# Mutating a nanobody against a clostridial protein

The target is a putative vgr-related protein from Clostridia.

Target sequence, possibly a single domain: MNELDKIKAGRFIKNNGRVLRTINILRYKYAKLTDTQYALDDMPENEMLDSVNYLTESEYIQLRDISSKTPATLADCEVDQLEAKLTDKGIKLLSGRLKDELVDI

Starting nanobody, numbered sequentially along the chain: QWQLVESGGGLVQAGGSLRLSCTASGFIIDEFLVGWYRQTAGNEREWVAFITRSGRPAYADSVKGRFTISRDNAKNTVYLQMNSLKPEDTAVYYCAALDIDEPELSWGQGTPVTVSS

Structure prediction before any mutation:
Amino acid sequence: MNELDKIKAGRFIKNNGRVLRTINILRYKYAKLTDTQYALDDMPENEMLDSVNYLTESEYIQLRDISSKTPATLADCEVDQLEAKLTDKGIKLLSGRLKDELVDI
Amino acid sequence: QWQLVESGGGLVQAGGSLRLSCTASGFIIDEFLVGWYRQTAGNEREWVAFITRSGRPAYADSVKGRFTISRDNAKNTVYLQMNSLKPEDTAVYYCAALDIDEPELSWGQGTPVTVSS
Repeated sequence: MNELDKIKAGRFIKNNGRVLRTINILRYKYAKLTDTQYALDDMPENEMLDSVNYLTESEYIQLRDISSKTPATLADCEVDQLEAKLTDKGIKLLSGRLKDELVDI
Repeated sequence: QWQLVESGGGLVQAGGSLRLSCTASGFIIDEFLVGWYRQTAGNEREWVAFITRSGRPAYADSVKGRFTISRDNAKNTVYLQMNSLKPEDTAVYYCAALDIDEPELSWGQGTPVTVSS
């Protein structure tokens, strides 16, 4: 693994925590991914989406289509069509009751 | 000690305006993402607006076009200008400061807003 790859891995771990905490600021409701992106003004969109994908696949957040309110994915929908909410597992991760080496809380 | 103090709430008629203030002491407010939230009796707090560390605003759909968030760094204060108020805006309004890089969330005590029809 070259130095660039190590830097990208470390940034990914930090980004995962930052994205999760930003979604949590909207608490108890789905947060638009565009609002999350807007709040993370120093994070490139591709990096935010990498974190959203990890958090979704790991079941820390759930995504849905803003219009239909049905479950959705980044593979099927544009970012401006999606909103996210923390799952119970994501809340446990934030509180420290669950640990994930790939998420810097 | 870190404190946030909300002020500016009160009773107003529908269609009226209020400006809420959130003043920080013990820390520099522009180093945080700062948001306004509101809570009605028996419900959970809902997000209303936030302002980023760089000064960019965002709004919940229910208030977009009617509310404006702003920051005065010299006064260490974030404002929420609320225009065209509706009875549905009746709530206790809270501000909060979030350090995205270190997970601390500071809440104020809240300022009540009542919009009469």

Nothing here is measured experimentally; both structures and binding effects are computational predictions.

## The CDR2 loop

What happens when the binder takes the CDR2 mutation p.Ser54Asp?

Prediction: Computed binding holds level, and the starting design stays. Ser54 hydrogen-bonds to target Asp41, whereas aspartate sets one negative charge beside another. A new contact between binder Arg45 and target Tyr28 may offset that repulsion.

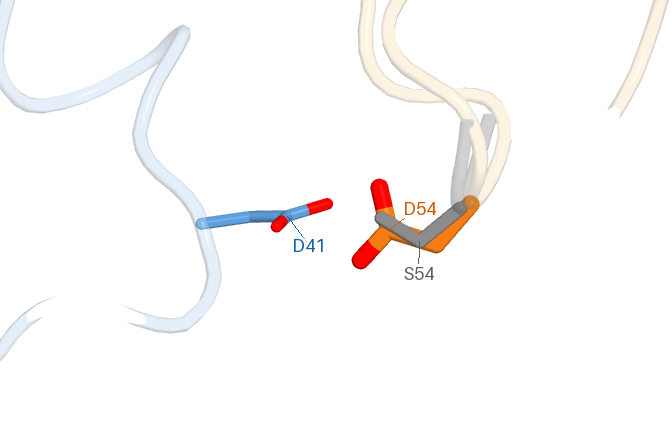
The p.Ser54Asp mutation beside target Asp41, with the old side chain gray, the new one orange and the target blue. Dashes in these pictures mark polar contacts in a single prediction; the text counts only contacts that most of the models share.

How does p.Thr52Ile fare in the same loop?

Prediction: Computed binding goes down, so threonine remains. Thr52 only grazes target Tyr38, Ala39 and Asp41, yet the isoleucine variant cannot be placed reliably on the target. A larger side chain with no hydroxyl may suit this spot poorly.

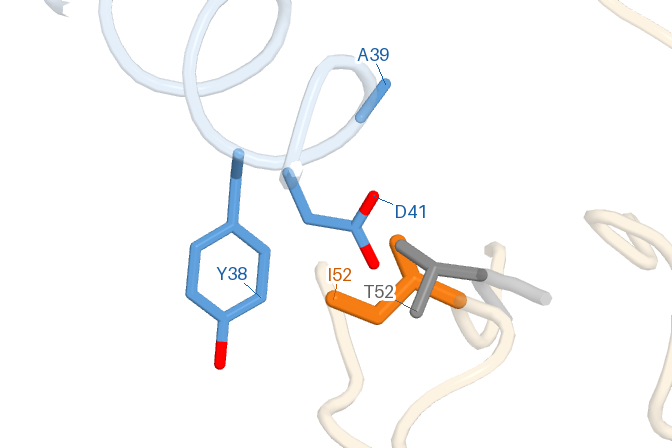
The p.Thr52Ile mutation with target Tyr38, Ala39 and Asp41.

## Across the binding loops

What if CDR2 and CDR3 change together, as p.Ser54Arg + p.Pro57Tyr + p.Ile100Leu + p.Glu102Leu?

Prediction: Computed binding goes up, and all four mutations enter the best design so far. Arg54 lies against target Asp41 and Asp42 and forms backbone-mediated hydrogen bonds with Asp41, bringing positive charge to an acidic patch. Tyr57 loses proline's backbone hydrogen bond to target Tyr38, and binder Arg56 loses its bond to that residue too.

In CDR3, Leu100 keeps the backbone bond to target Arg21 and the contact with target Leu40, but leaves target Arg18. Leu102 brushes Arg21, where glutamate had no lasting partner. Binder Arg53 also stops crowding the like-charged Arg18. Better charge matching is a plausible cause, but no single mutation can take the credit.

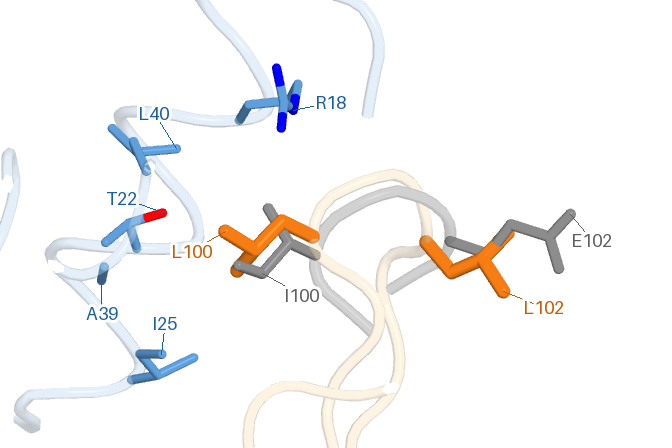
The p.Ile100Leu + p.Glu102Leu mutations with target Arg18, Thr22, Ile25, Ala39 and Leu40.

What does p.Ala58Asp do at the end of CDR2?

Prediction: It sends computed binding sharply down and is dropped. Ala58 sits just within reach of target Asp35. The variant yields no trustworthy structure, so repulsion between the carboxylates is only an inference.

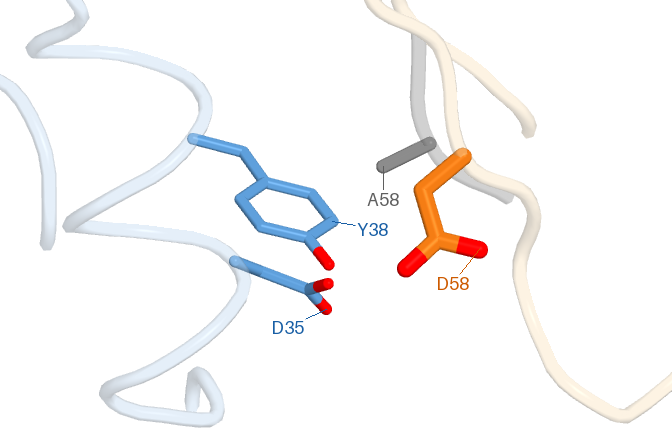
The p.Ala58Asp mutation with target Asp35 and Tyr38.

And a round spanning all three CDRs, p.Leu33Ile + p.Arg56Thr + p.Ala58Asn + p.Leu105Pro?

Prediction: Computed binding is about the same, and the set is not kept. In CDR2, Thr56 retains arginine's contacts with target Tyr38 and Asp41 and adds a hydrogen bond to Asp41. Asn58 hydrogen-bonds to target Asp35 and rests on Tyr38.

Against this, Ile33 in CDR1 has less contact with target Ala39, Pro105 in CDR3 gives up target Ile25, and the backbone of binder Arg54 loses its bond to Asp41. Gains and losses may cancel.

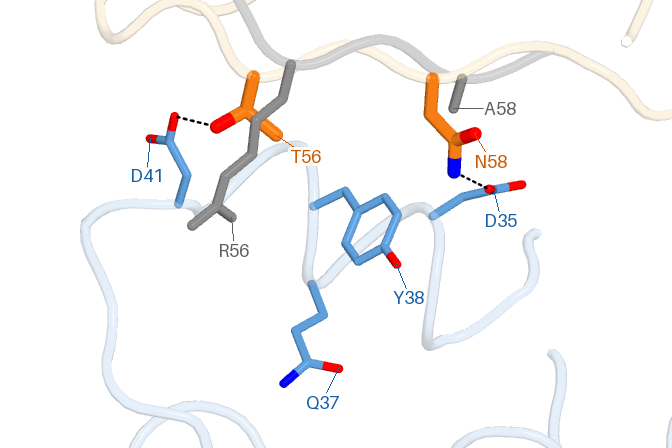
The p.Arg56Thr + p.Ala58Asn mutations with target Asp35, Gln37, Tyr38 and Asp41.

What follows from an aromatic ring in CDR3, p.Asp101Phe?

Prediction: Computed binding goes down, and aspartate stays. Asp101 forms a salt bridge with target Arg18, while the uncharged phenylalanine merely skims target Arg21. The backbone bond from binder Leu100 to Arg21 also disappears, as does the salt bridge from framework Asp61 to target Lys32, suggesting a wider shift in the fit.

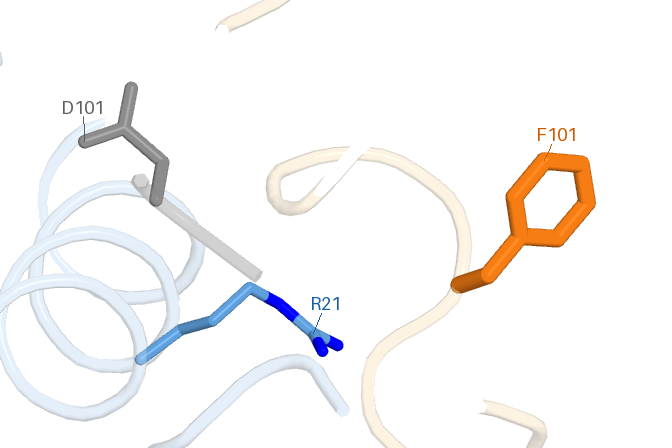
The p.Asp101Phe mutation near target Arg21, with the old binder superimposed on the new pose.

How about a ring bearing a hydroxyl, p.Asp101Tyr?

Prediction: Again computed binding goes down relative to the best design so far, which keeps Asp101. No dependable pose emerges. Tyrosine can hydrogen-bond but offers target Arg18 no opposite charge, so the lost salt bridge could explain both results.

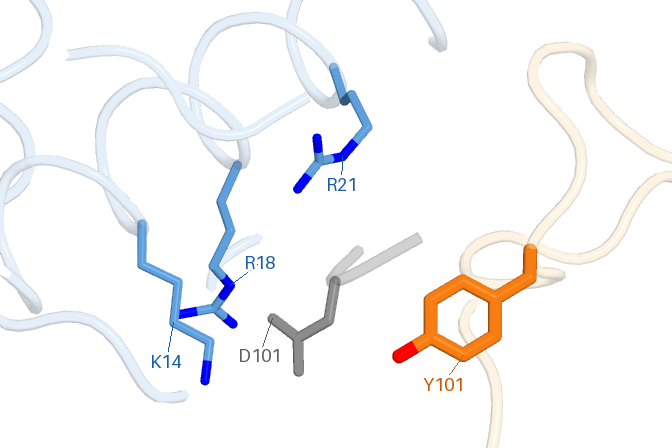
The p.Asp101Tyr variant superimposed on the earlier pose, with target Lys14, Arg18 and Arg21.

Back in CDR2, what is the effect of p.Thr52Met?

Prediction: Computed binding goes far down, and the mutation is discarded. In the best design so far, Thr52 nestles against target Ala39 and Asp41 and hydrogen-bonds to the latter. Methionine, like isoleucine, leaves the pose uncertain. Both are larger and lack the hydroxyl, so either size or polarity could matter.

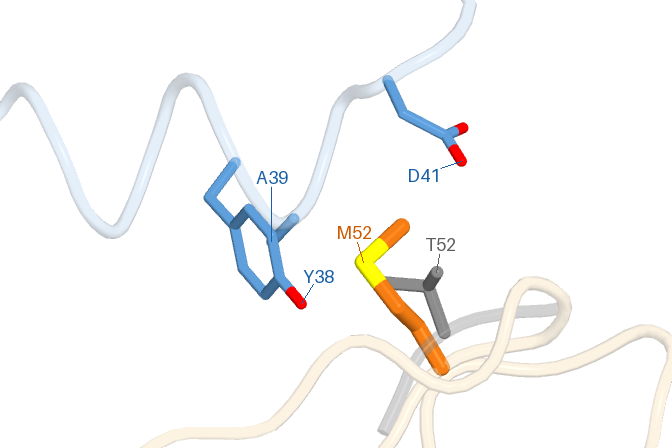
The p.Thr52Met mutation with target Tyr38, Ala39 and Asp41.

What comes of a smaller side chain further along CDR2, p.Tyr57Asn?

Prediction: There is little change in computed binding, so Tyr57 stays. Either residue makes only glancing contact with target Tyr38, suggesting that the ring contributes little. Binder Arg53 moves back near target Arg18 without evident cost.

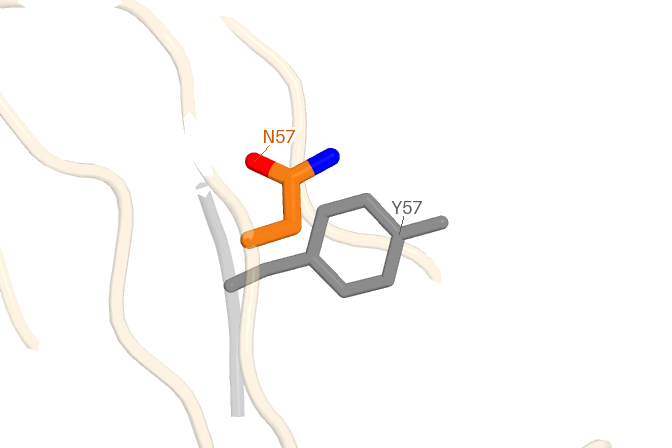
The p.Tyr57Asn mutation, with no target residue close enough to be drawn.

## CDR3 and CDR2 along the target's helices

What if a CDR3 side chain turns polar, with p.Leu102Gln?

Prediction: Computed binding stays put, and leucine is retained. Both residues only brush target Arg21, so there seems to be little hydrophobic contact to lose.

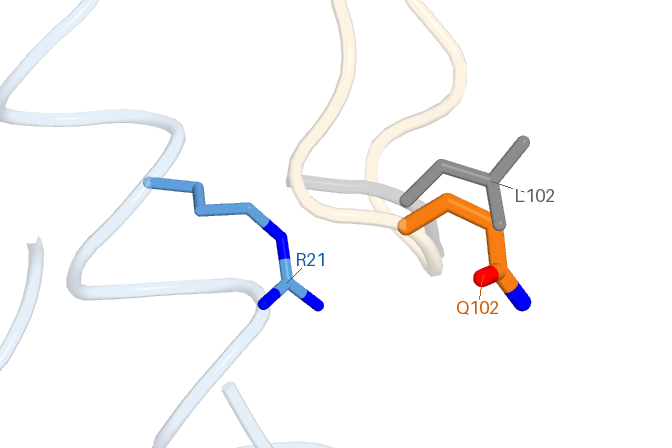
The p.Leu102Gln mutation beside target Arg21.

How does the design respond to p.Leu98Phe, near the start of CDR3?

Prediction: Computed binding goes up by a wide margin, and Phe98 joins the best design so far. Leucine and phenylalanine both lie on Ile25, a hydrophobic residue in a target helix. Elsewhere, the backbone of binder Arg53 bonds to target Asp41 and binder Asp101 settles against target Arg18, while binder Arg54 leaves target Asp42. The ring may improve the local fit, but these contacts do not clearly explain so large a gain.

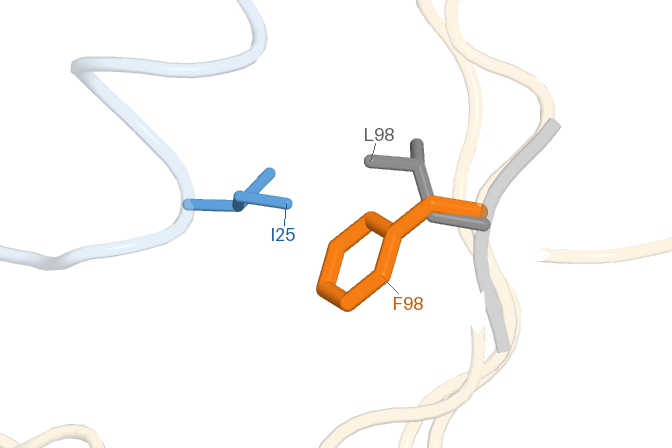
The p.Leu98Phe mutation beside target Ile25.

With Phe98 in place, what does the CDR2 mutation p.Ala58Asp do now?

Prediction: Computed binding goes down, and alanine stays. This time there is a structure to read: Asp58 touches target Tyr38 but puts its charge close to target Asp35, which alanine only grazed. That supports the earlier inference of repulsion. The contacts just gained by binder Arg53 and Asp101 also vanish.

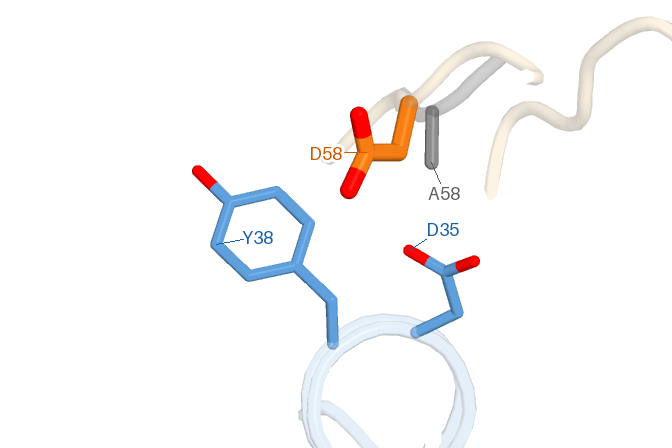
The p.Ala58Asp mutation with target Asp35 and Tyr38.

What about a larger ring in CDR3, p.Phe98Trp?

Prediction: Computed binding is essentially unchanged, so Phe98 remains. Tryptophan rests on the same target Ile25. Binder Arg54 regains target Asp42, while binder Arg53 loses its bond to target Asp41. The site appears to have room for extra bulk without rewarding it.

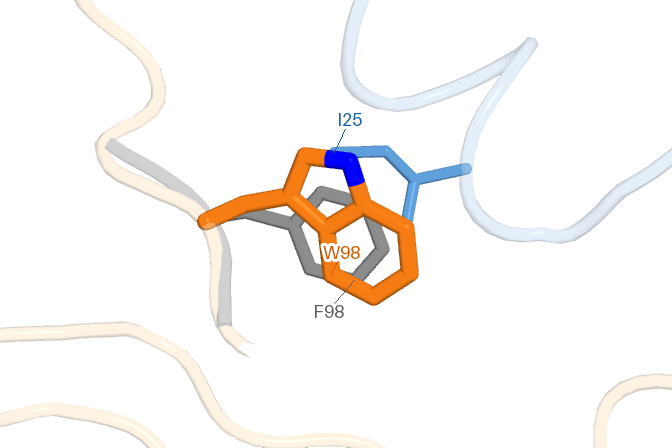
The p.Phe98Trp mutation beside target Ile25.

Where does another acid in CDR3, p.Leu100Glu, take the design?

Prediction: Computed binding goes down, and leucine is kept. Glu100 preserves the backbone bond to target Arg21 and gains a salt bridge with target Arg18, but it also approaches target Asp42. Binder Asp101 fits less closely against Arg18, and binder Arg53 loses its bond to target Asp41. Repulsion, and competition for an arginine that already has a partner, may outweigh the new bridge.

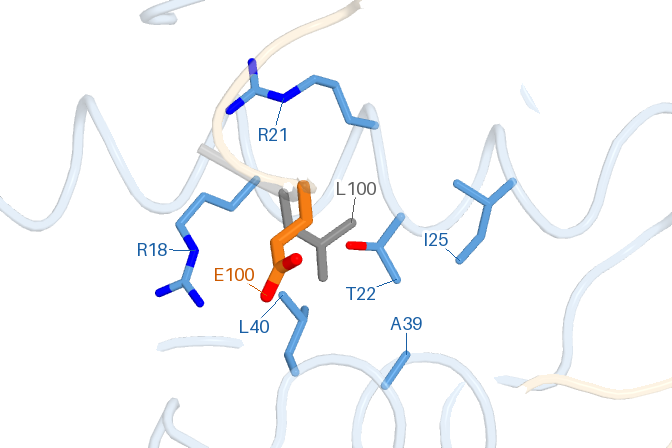
The p.Leu100Glu mutation with target Arg18, Arg21, Thr22, Ile25, Ala39 and Leu40.

What happens when the CDR2 mutation p.Arg56Thr is made alone?

Prediction: Computed binding goes up, and the best design so far now carries Thr56. Arg56 had a salt bridge with target Asp41 and a hydrogen bond to its backbone. Threonine gives up the bridge but hydrogen-bonds to Asp41, staying in contact with it and with target Tyr38.

Around it, binder Arg54 meets target Asp42, binder Ala58 meets Tyr38, and binder Glu104 forms a salt bridge with target Arg27, although the backbones of Arg53 and Arg54 release Asp41. The shorter side chain may let its neighbors settle more closely. In the earlier combined round, the companion mutations or the different background may have hidden this benefit.

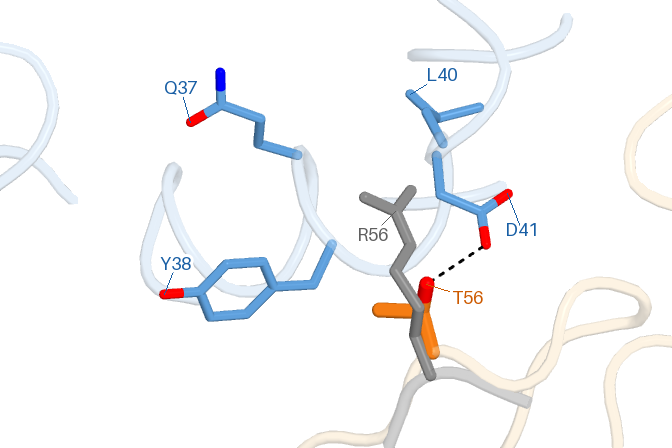
The p.Arg56Thr mutation with target Gln37, Tyr38, Leu40 and Asp41.

And if the CDR3 ring becomes a branched chain, p.Phe98Ile?

Prediction: Computed binding holds about steady, and Phe98 stays. Isoleucine still contacts target Ile25, and binder Leu100 gains target Thr22, while the Glu104 salt bridge and the close fit of Asp101 on target Arg18 are lost. Isoleucine is the same size as leucine, so neither bulk nor aromaticity alone explains the earlier gain. Side-chain shape or the presence of Thr56 may matter.

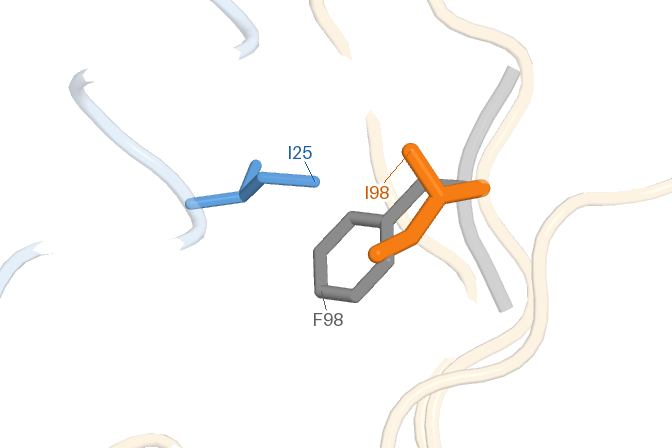
The p.Phe98Ile mutation beside target Ile25.

What does a similar exchange do in CDR2, p.Phe50Leu?

Prediction: It takes computed binding down, so phenylalanine remains. Phe50 spans target Leu26, Tyr38 and Ala39, whereas leucine reaches only Ala39. The bridge from binder Glu104 to target Arg27 goes too. The broad ring probably covers a hydrophobic surface that leucine cannot.

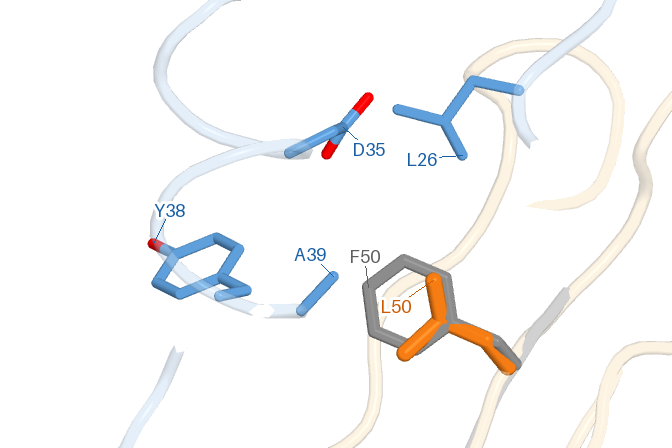
The p.Phe50Leu mutation with target Leu26, Asp35, Tyr38 and Ala39.

What is the result of replacing the CDR3 proline, p.Pro103Gln?

Prediction: Computed binding hardly moves, and proline is retained. Gln103 leans on target Arg21, which proline only skimmed, and binder Leu102 joins it there. The backbone bond of binder Leu100 switches from Arg21 to target Arg18, while binder Tyr37 and Asp101 lose close contact with target Arg27 and Arg18, respectively. The exchanges seem to balance.

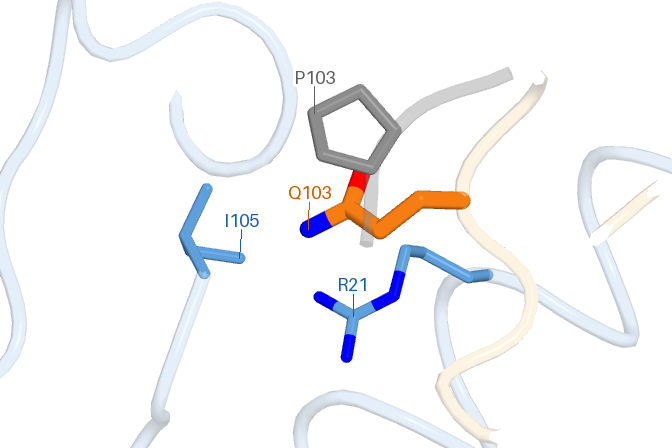
The p.Pro103Gln mutation with target Arg21 and Ile105.

## The whole interface

The best design overall carries p.Ser54Arg + p.Arg56Thr + p.Pro57Tyr + p.Leu98Phe + p.Ile100Leu + p.Glu102Leu. Its computed binding is far above that of the starting design, and its interface is predicted with confidence.

Final sequence: QWQLVESGGGLVQAGGSLRLSCTASGFIIDEFLVGWYRQTAGNEREWVAFITRRGTYAYADSVKGRFTISRDNAKNTVYLQMNSLKPEDTAVYYCAAFDLDLPELSWGQGTPVTVSS

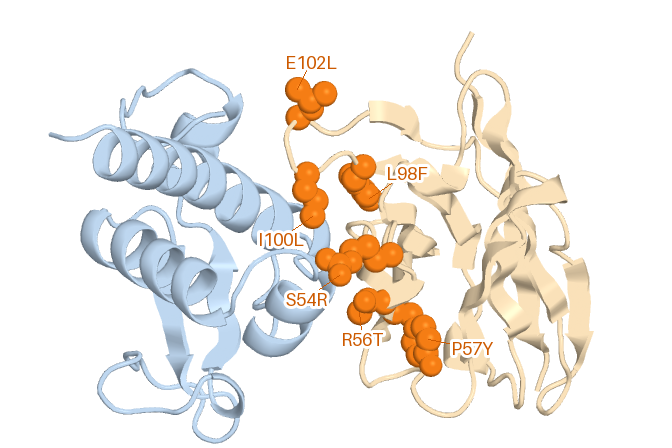
The final complex, with the target pale blue, the binder pale orange and the side chains that differ from the start as orange spheres.

So what does this target want from a binder? The predictions favor hydrophobic cover for its helices. Binder Phe50 spans target Leu26, Tyr38 and Ala39, and binder position 98 covers target Ile25. There, phenylalanine does far better than leucine, while tryptophan and isoleucine each roughly match phenylalanine. Framework Tyr37, Trp47 and Asp61 add contacts, though no round tests them.

Around target Asp41 and Asp42, the predictions favor small, polar threonines at binder positions 52 and 56. Arg54 suits this acidic patch, but its benefit is never isolated. Opposite target Arg18, they favor the negative charge of binder Asp101. Binder positions 57, 102 and 103 tolerate the polar replacements tried.

The changes to avoid, on these predictions, are larger hydrophobic residues at binder position 52, leucine at 50, aromatic rings at 101, and acids at 58 or 100, where they approach the target's own Asp35 and Asp42.